Sequence edits in a nanobody designed against a BON domain-containing protein

The nanobody covered one face of a helix, and the short turn that follows it, on a BON domain-containing protein from Pseudomonadota. This surface presented a leucine, flanking lysines, small polar residues and exposed backbone. All structures and changes in binding described here were computed, and none was measured.

Target sequence: MQNVEKISNQRRILMFGLVGALVAGCAGGSSSKSTGDYVDDAAVTSKVKTALLKDPVVGGLAIDVDTNKGAVRLSGTAKSETERAKAAELARSVAGVLSVKNDIVVVK

Starting nanobody: DVQLQESGGGLVQAGGSLRLSCAASGSILAFLVLGWWRQAPGKEREFVARIFDFRHKYLADSVKGRFTISIDSAENTLALQMNRLKPEDTAVYYCFAYKEENYWGQGTQVTVSS

Predicted starting complex, target first:
Amino acid sequence: MQNVEKISNQRRILMFGLVGALVAGCAGGSSSKSTGDYVDDAAVTSKVKTALLKDPVVGGLAIDVDTNKGAVRLSGTAKSETERAKAAELARSVAGVLSVKNDIVVVK
Amino acid sequence: DVQLQESGGGLVQAGGSLRLSCAASGSILAFLVLGWWRQAPGKEREFVARIFDFRHKYLADSVKGRFTISIDSAENTLALQMNRLKPEDTAVYYCFAYKEENYWGQGTQVTVSS
Repeated sequence: MQNVEKISNQRRILMFGLVGALVAGCAGGSSSKSTGDYVDDAAVTSKVKTALLKDPVVGGLAIDVDTNKGAVRLSGTAKSETERAKAAELARSVAGVLSVKNDIVVVK
Repeated sequence: DVQLQESGGGLVQAGGSLRLSCAASGSILAFLVLGWWRQAPGKEREFVARIFDFRHKYLADSVKGRFTISIDSAENTLALQMNRLKPEDTAVYYCFAYKEENYWGQGTQVTVSS
């Protein structure tokens, strides 16, 4: 039961790091769910929104996410180019994202 | 069809306290993210506080140490306890919830007089 809270944090890091999320996806080609499950644009949108809202800084920006066939578009406002770029970086790290169009506008 | 309704706003003198509540039409525990944003006249809506996955609380630097965000599952509400209020805290406060889509409440006015 690796649910010691600190271990949960470490396993969370491993899941978001290099290894955990890639295993089935990289090895897979034989996923049993062929009918639009994890390749669904709605699922990709949800995962991207979740990743953005989880981030301590970007999560406060309330960025809008649209996905069409794995192409993700980000829109909304950010306070700096650093935040705008961070949002796109987070989106690109999500499984199922094929490209990111960064339409976030920087306003001070 | 999620609906959010804020309550607890009002007029208070600087240094005072207010507690905002947000009720959801369904279970508050169904949401992945719950939080509060605010908007002062002539300004952009700005982040105040949020809870991610019922565990991770984030607060804006301007309110850390003064505001506390919490979930009251028995009352099915999200709460914002605001202490040591300043005139700069004057704004309309909006409840926010996320589960697949973003949901916003109608807002409640908080006015802090000096």

Residues are numbered sequentially along each chain, not by an antibody scheme. Initially, binder Val33, Phe52, Phe96 and Tyr98 surrounded target Leu53, while binder Arg50 hydrogen-bonded to the backbone of target Leu53 and Asp55. Each mutant was made from, and compared with, the working design, meaning the best sequence up to that point.

1. L32D+F52V+Y98F made predicted binding much stronger and became the working design. In CDR3, Phe98 lacked the tyrosine's hydrogen bond to the target Ser46 backbone but added target Thr50 to its contacts with Lys49 and Leu53; binder Glu100 now bonded to Ser46. Asp32 (CDR1) and Val52 (CDR2) left target Thr50, and binder Asp53 gained a salt bridge to target Lys54. These gains apparently outweighed the losses, which included the Leu53 contacts of binder positions 33 and 52 and a hydrogen bond from binder Tyr58. No single edit could be credited.

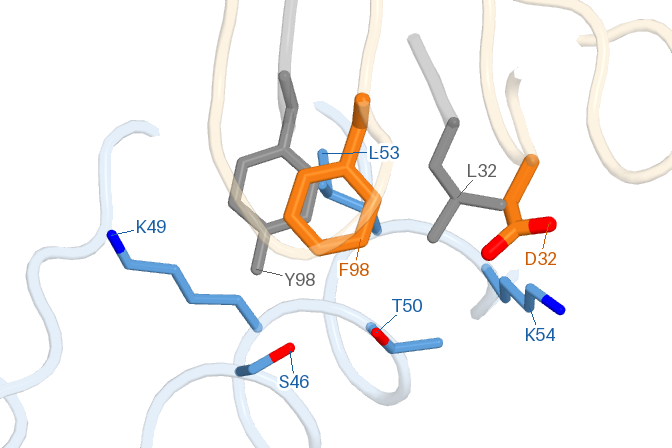
Y98F and L32D near target Ser46, Lys49, Thr50, Leu53 and Lys54, with old side chains gray, new ones orange and target residues blue. Here and below, any dashes link polar atoms that lie close in one sampled model; some don't hold up in repeat predictions, and the text doesn't count them.

2. E100L reduced predicted binding. The backbone hydrogen bond between binder Glu100 and target Ser46 gave way to a glancing contact, suggesting that a bulky hydrophobic residue suited this polar edge poorly.

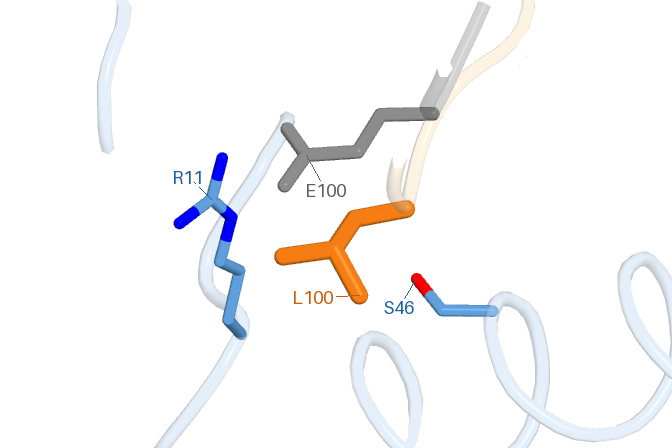
E100L with target Arg11 and Ser46.

3. R50L+D53S+Y58H greatly underperformed in silico, and the complex could not be modelled reliably. In the working design's CDR2, Arg50 hydrogen-bonded to target backbone, Asp53 paired with target Lys54 and Tyr58 lay against target Pro56. Leucine has no side-chain donor and serine no charge, so the loss of polar anchors was a plausible cause.

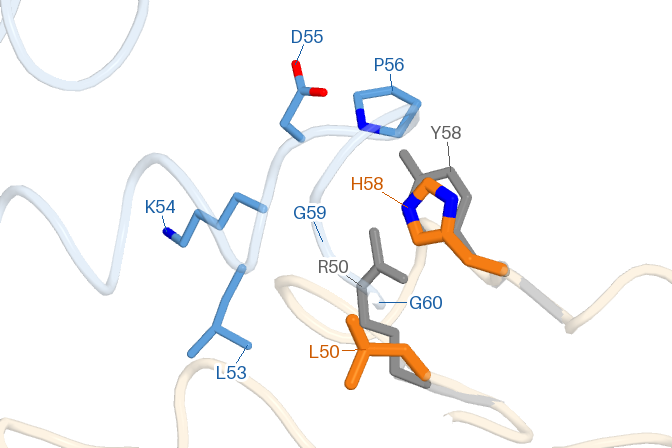
R50L and Y58H laid onto the earlier pose, beside target Leu53, Asp55, Pro56 and Gly59.

4. With R50Q+Y58L+E100S, predicted binding was much weaker, and no dependable placement emerged. Glutamine is polar but shorter than arginine and may have failed to span the backbone of target Leu53 and Asp55. The ring against target Pro56 was also removed, and the residue bonded to target Ser46 changed, leaving the cause unresolved.

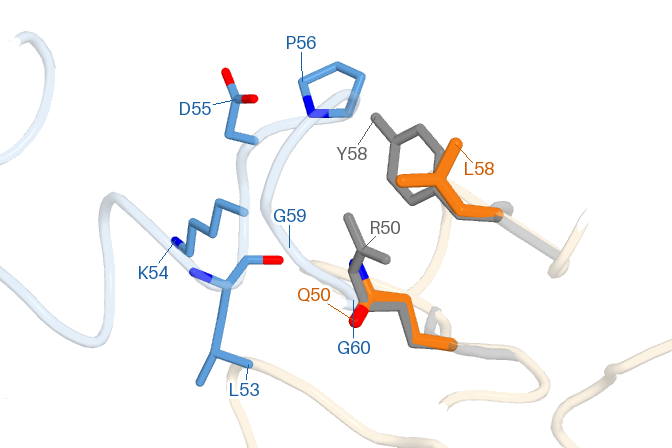
R50Q and Y58L superimposed on the earlier pose, with target Leu53, Asp55 and Pro56.

5. D32N+F98L+E100K sharply reduced predicted binding, leaving the nanobody's position uncertain. The edits removed the aromatic ring covering target Lys49, Thr50 and Leu53, neutralized a charge near target Lys54 and reversed another near target Ser46. Poorer packing or a more positive binder facing these lysines could have contributed.

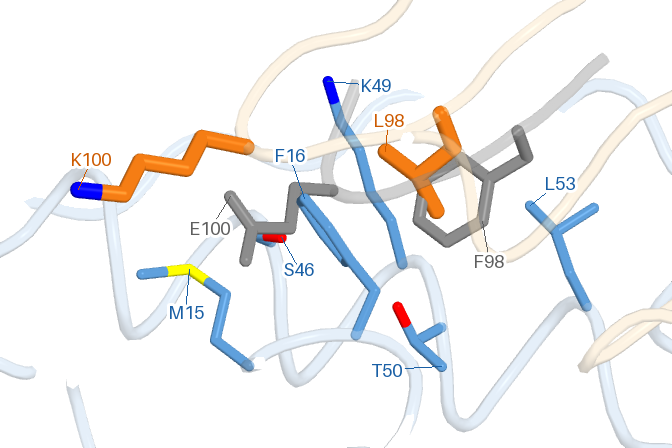
F98L and E100K with target Ser46, Lys49, Thr50 and Leu53.

6. H56K+N102Y improved the modelled interface, and both edits were carried forward. In CDR3, Asn102 had only grazed target Leu53, whereas Tyr102 packed against it. The nanobody shifted, bringing binder Val33 back to Leu53, binder Trp37 onto target Ala62 and binder Arg50 into a hydrogen bond with the target Pro56 backbone. Binder position 56 made no consistent contact before or after, so the tyrosine was the likelier contributor, although it was not tested alone.

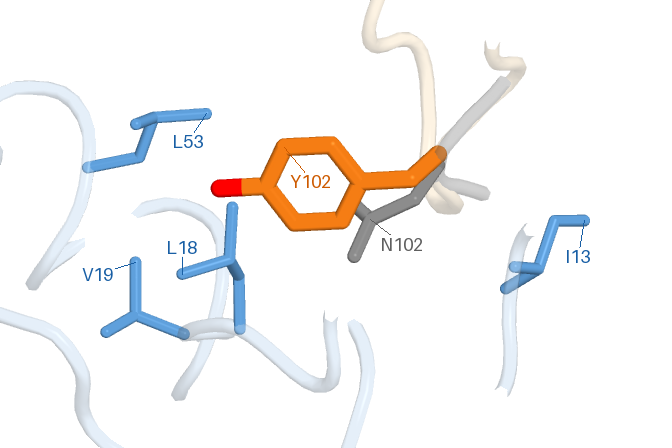
N102Y, with the old binder laid onto the new pose, near target Ile13, Leu18, Val19 and Leu53.

7. E100G gave stronger predicted binding and entered the working design. The pose shifted, but the backbone hydrogen bond to target Ser46 persisted, so it did not require the glutamate side chain. No new contact explained the gain; glycine's conformational freedom may have let CDR3 settle more comfortably against the helix.

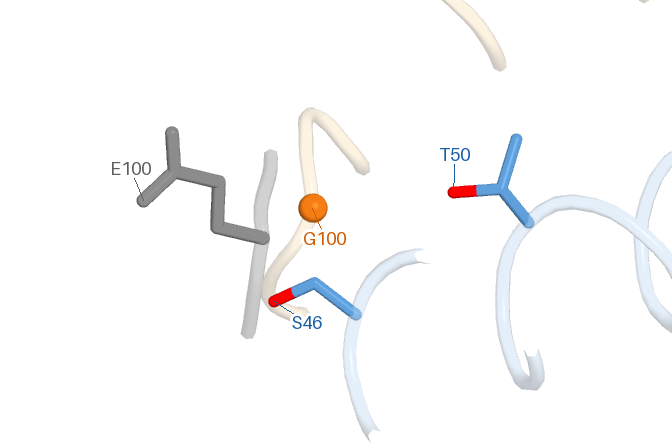
E100G beside target Ser46 and Thr50.

8. After D53S+Y58A, the modelled interface deteriorated severely, with no trustworthy bound arrangement. The edits removed the carboxylate that paired with target Lys54 and the ring that covered target Pro56. Binder Arg50 was still present, suggesting that it could not anchor CDR2 without at least one of these neighbours.

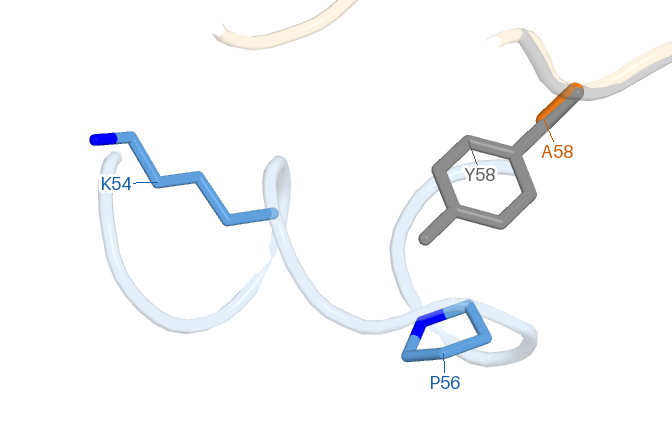
Y58A placed on the earlier pose, with target Lys54 and Pro56.

9. A30S+R55D+G100E underperformed in silico. Binder positions 30 and 55 had no persistent target contact in either form, and Glu100 kept the backbone bond to target Ser46. The decline was consistent with undoing the glycine edit of mutant 7, although indirect effects of the other edits remained possible.

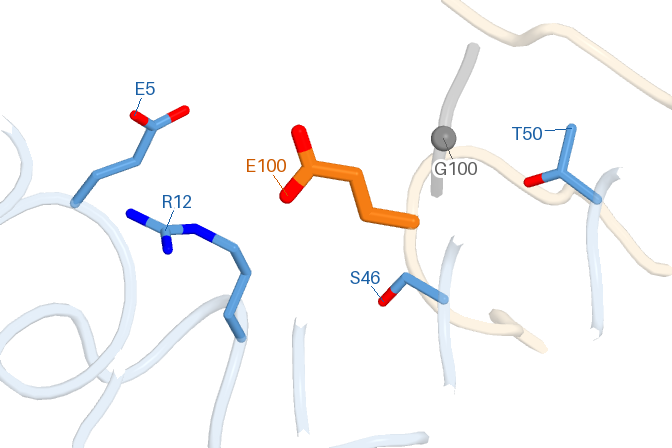
G100E with target Glu5, Arg12, Ser46 and Thr50.

10. F96V alone made predicted binding much weaker. Phe96, at the base of CDR3, had rested on target Leu53, which the shorter valine no longer engaged. As the nanobody moved, its framework residue Trp37 reached Leu53 but left target Leu61 and Ala62, and binder Arg45 also lost Ala62. The phenylalanine thus appeared both to cover the leucine and to keep the adjacent framework in register.

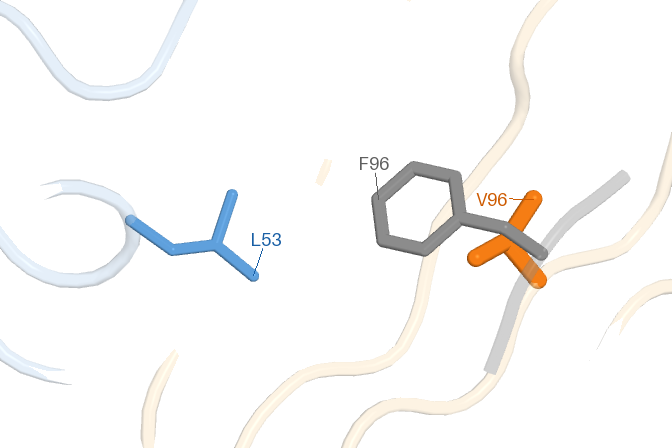
F96V beside target Leu53.

11. With R55D+K56E+Y102Q, predicted binding was greatly reduced. Gln102 merely brushed target Lys49 instead of covering target Leu53. In the shifted pose, binder Val33 also lost Leu53, and binder Trp37 lost target Leu61 and Ala62. This erosion of hydrophobic packing offered an explanation, though the CDR2 charge reversals may have acted without direct contact.

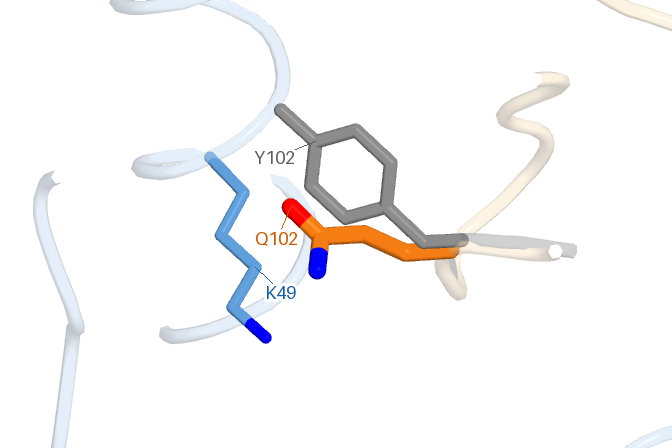
Y102Q near target Lys49, with the old binder superimposed on the new pose.

12. D32E+E101T left predicted binding essentially unchanged and was not adopted. The longer Glu32 retained packing with target Lys54 and added a salt bridge to it, while Thr101 lost faint contacts with target Ser46 and Lys49 as the pose shifted. The new bridge may have added little because binder Asp53 already paired with that lysine, or the edits may have offset each other.

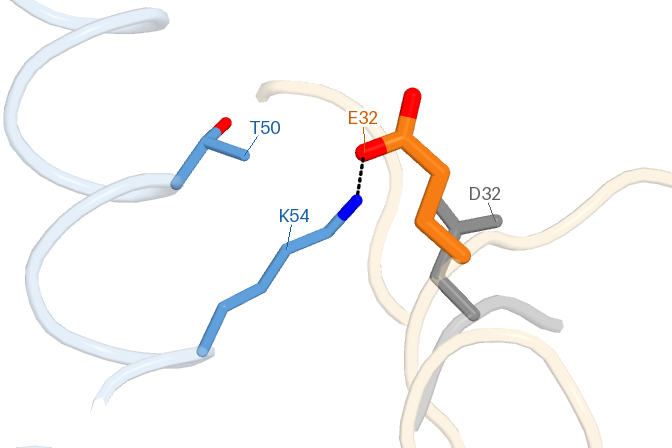
D32E with target Thr50 and Lys54.

13. G100E+E101R+Y102H led to weaker predicted binding. Despite a shift, Glu100 kept the backbone bond to target Ser46 and His102 still met target Leu53; Arg101 lost only marginal contacts. Losing glycine's flexibility and placing a smaller, more polar ring on the leucine were both plausible costs.

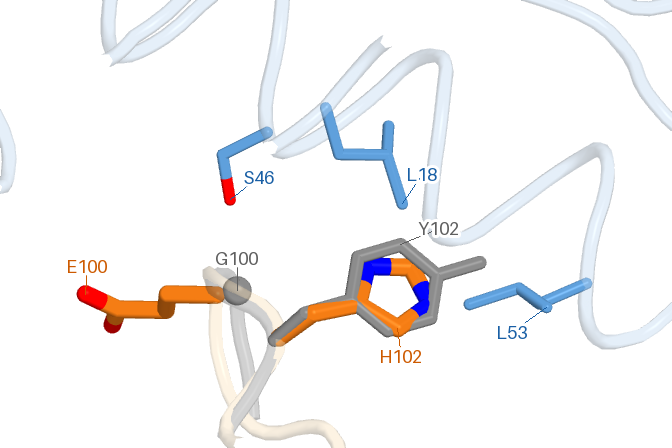
Y102H and G100E near target Leu18, Ser46 and Leu53, with the old binder laid onto the new pose.

14. Y58R+F98Q+Y102S underperformed by a wide margin in silico and yielded no reliable complex. Polar side chains replaced the rings that had covered target Pro56 and the helical patch of target Lys49, Thr50 and Leu53. Nonpolar packing was probably compromised in both CDR2 and CDR3.

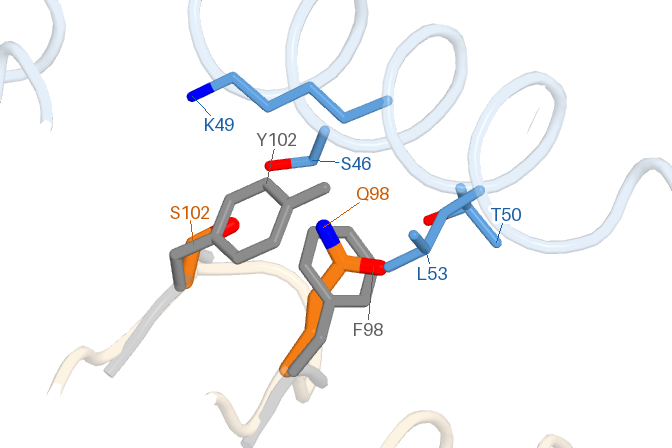
F98Q and Y102S laid onto the earlier pose, with target Ser46, Lys49, Thr50 and Leu53.

15. F98V+E101G caused the modelled interface to deteriorate markedly. In an altered pose, Val98 retained target Thr50 but lost target Lys49 and Leu53, while Gly101 remained peripheral near target Ser46. Hydrophobicity without the reach of a ring seemed insufficient at binder position 98, although the added glycine could also have loosened the loop.

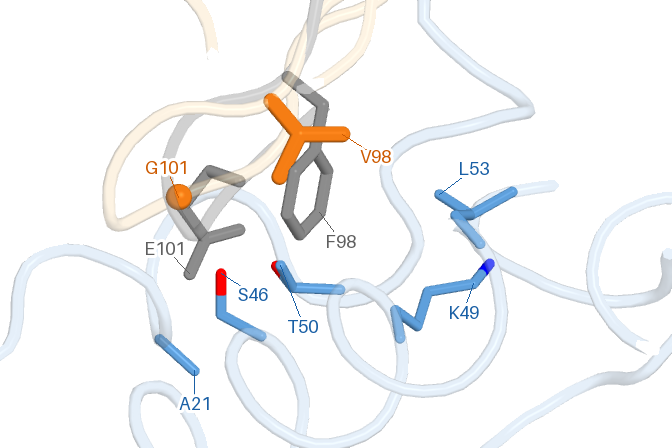
F98V and E101G with target Ser46, Lys49, Thr50 and Leu53.

16. For V52W+F98H+Y102F, predicted binding was far weaker, and the binding mode was unresolved. Tryptophan may have crowded the site where binder Val52 met target Lys54, and His98 introduced polarity where phenylalanine had covered the helix. Phe102 kept a ring suited to target Leu53, but its effect could not be separated.

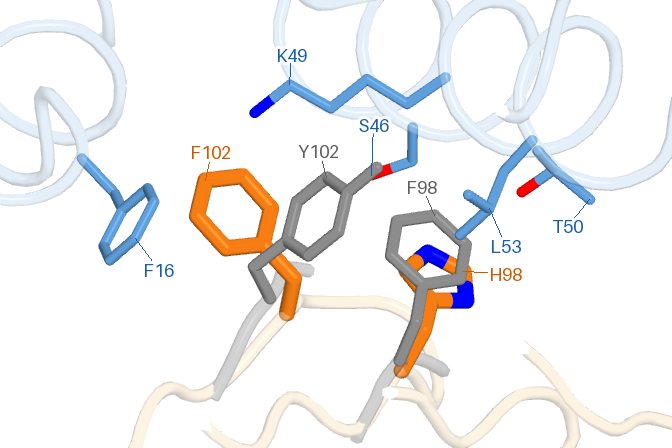
Y102F and F98H placed on the earlier pose, near target Lys49, Thr50 and Leu53.

17. V52Y+G100V greatly reduced predicted binding, with no well-defined placement. A large aromatic residue again replaced the valine beside target Lys54, and a β-branched residue replaced the glycine bonded to target Ser46. Crowding in CDR2, restriction of the CDR3 backbone or both could account for the result.

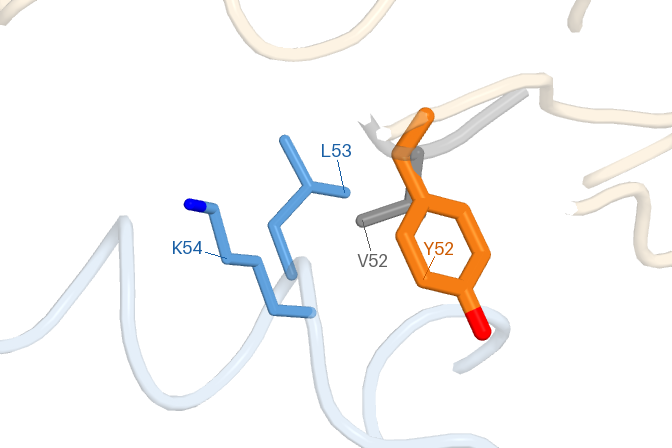
V52Y superimposed on the earlier pose, beside target Leu53 and Lys54.

18. Y58W underperformed in silico. Tryptophan still lay against target Pro56, but the nanobody shifted. Aromatic rings generally pack well on proline, so the retained contact did not explain the decline; the larger indole may have fitted the surrounding geometry less well.

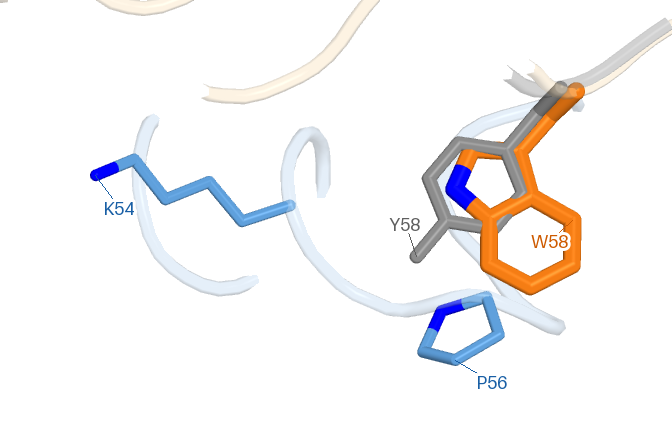
Y58W with target Lys54 and Pro56.

19. With R55T+E101R+Y102M, the modelled interface deteriorated. Met102 only skimmed target Leu53, and binder Val33 lost that residue as the pose moved. Arg101 gave up slight contacts with target Ser46 and Lys49, while binder position 55 stayed disengaged. A flexible methionine appeared to cover the leucine less effectively than tyrosine, though this edit was not isolated.

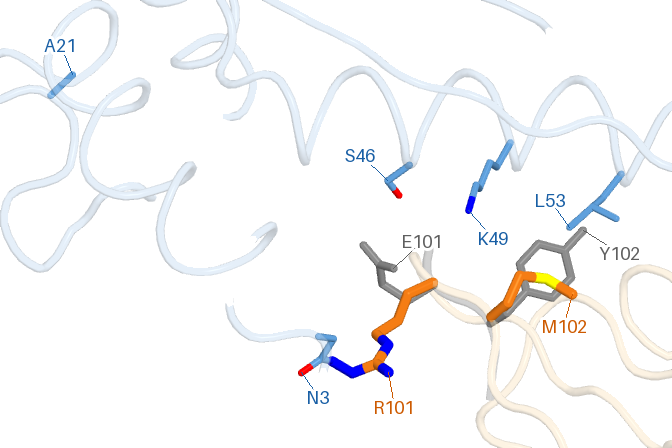
Y102M and E101R with target Ser46, Lys49 and Leu53.

The best design overall was mutant 7, which carried L32D+F52V+H56K+Y98F+E100G+N102Y. Its predicted binding was much stronger than that of the starting nanobody, and its interface was modelled with confidence.

Final nanobody: DVQLQESGGGLVQAGGSLRLSCAASGSILAFDVLGWWRQAPGKEREFVARIVDFRKKYLADSVKGRFTISIDSAENTLALQMNRLKPEDTAVYYCFAFKGEYYWGQGTQVTVSS

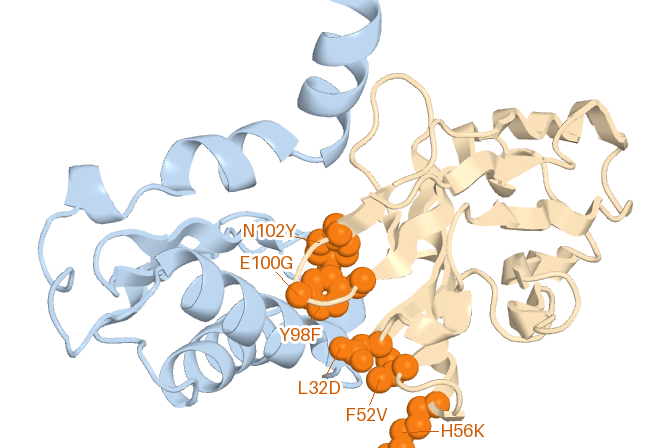
The final complex, with the target pale blue, the binder pale orange and side chains that differ from the start shown as orange spheres.

The predictions favored a binder that enclosed target Leu53 with aromatic side chains: Phe96, Phe98 and Tyr102, assisted by Val33. Phe98 also extended across target Lys49 and Thr50. In CDR2, they favored Arg50 donating hydrogen bonds to the backbone of target Leu53, Asp55, Pro56 and Gly59, a compact Val52 and an acidic Asp53 at target Lys54, and Tyr58 on target Pro56. Glycine was the best residue tried at binder position 100, where the bond to target Ser46 needed no side chain. The binder's framework completed the modelled interface, with Phe47 on target Gly60, Trp37 on target Leu61 and Ala62, and Arg45 salt-bridged to target Asp64.

The predictions disfavored smaller or more polar replacements for the rings around target Leu53, removal of the CDR2 anchors, large aromatics at binder position 52, tryptophan at 58 and bulky residues at 100. Single edits supported the preferences at binder positions 58, 96 and 100; the others were inferred from combined edits and were less certain.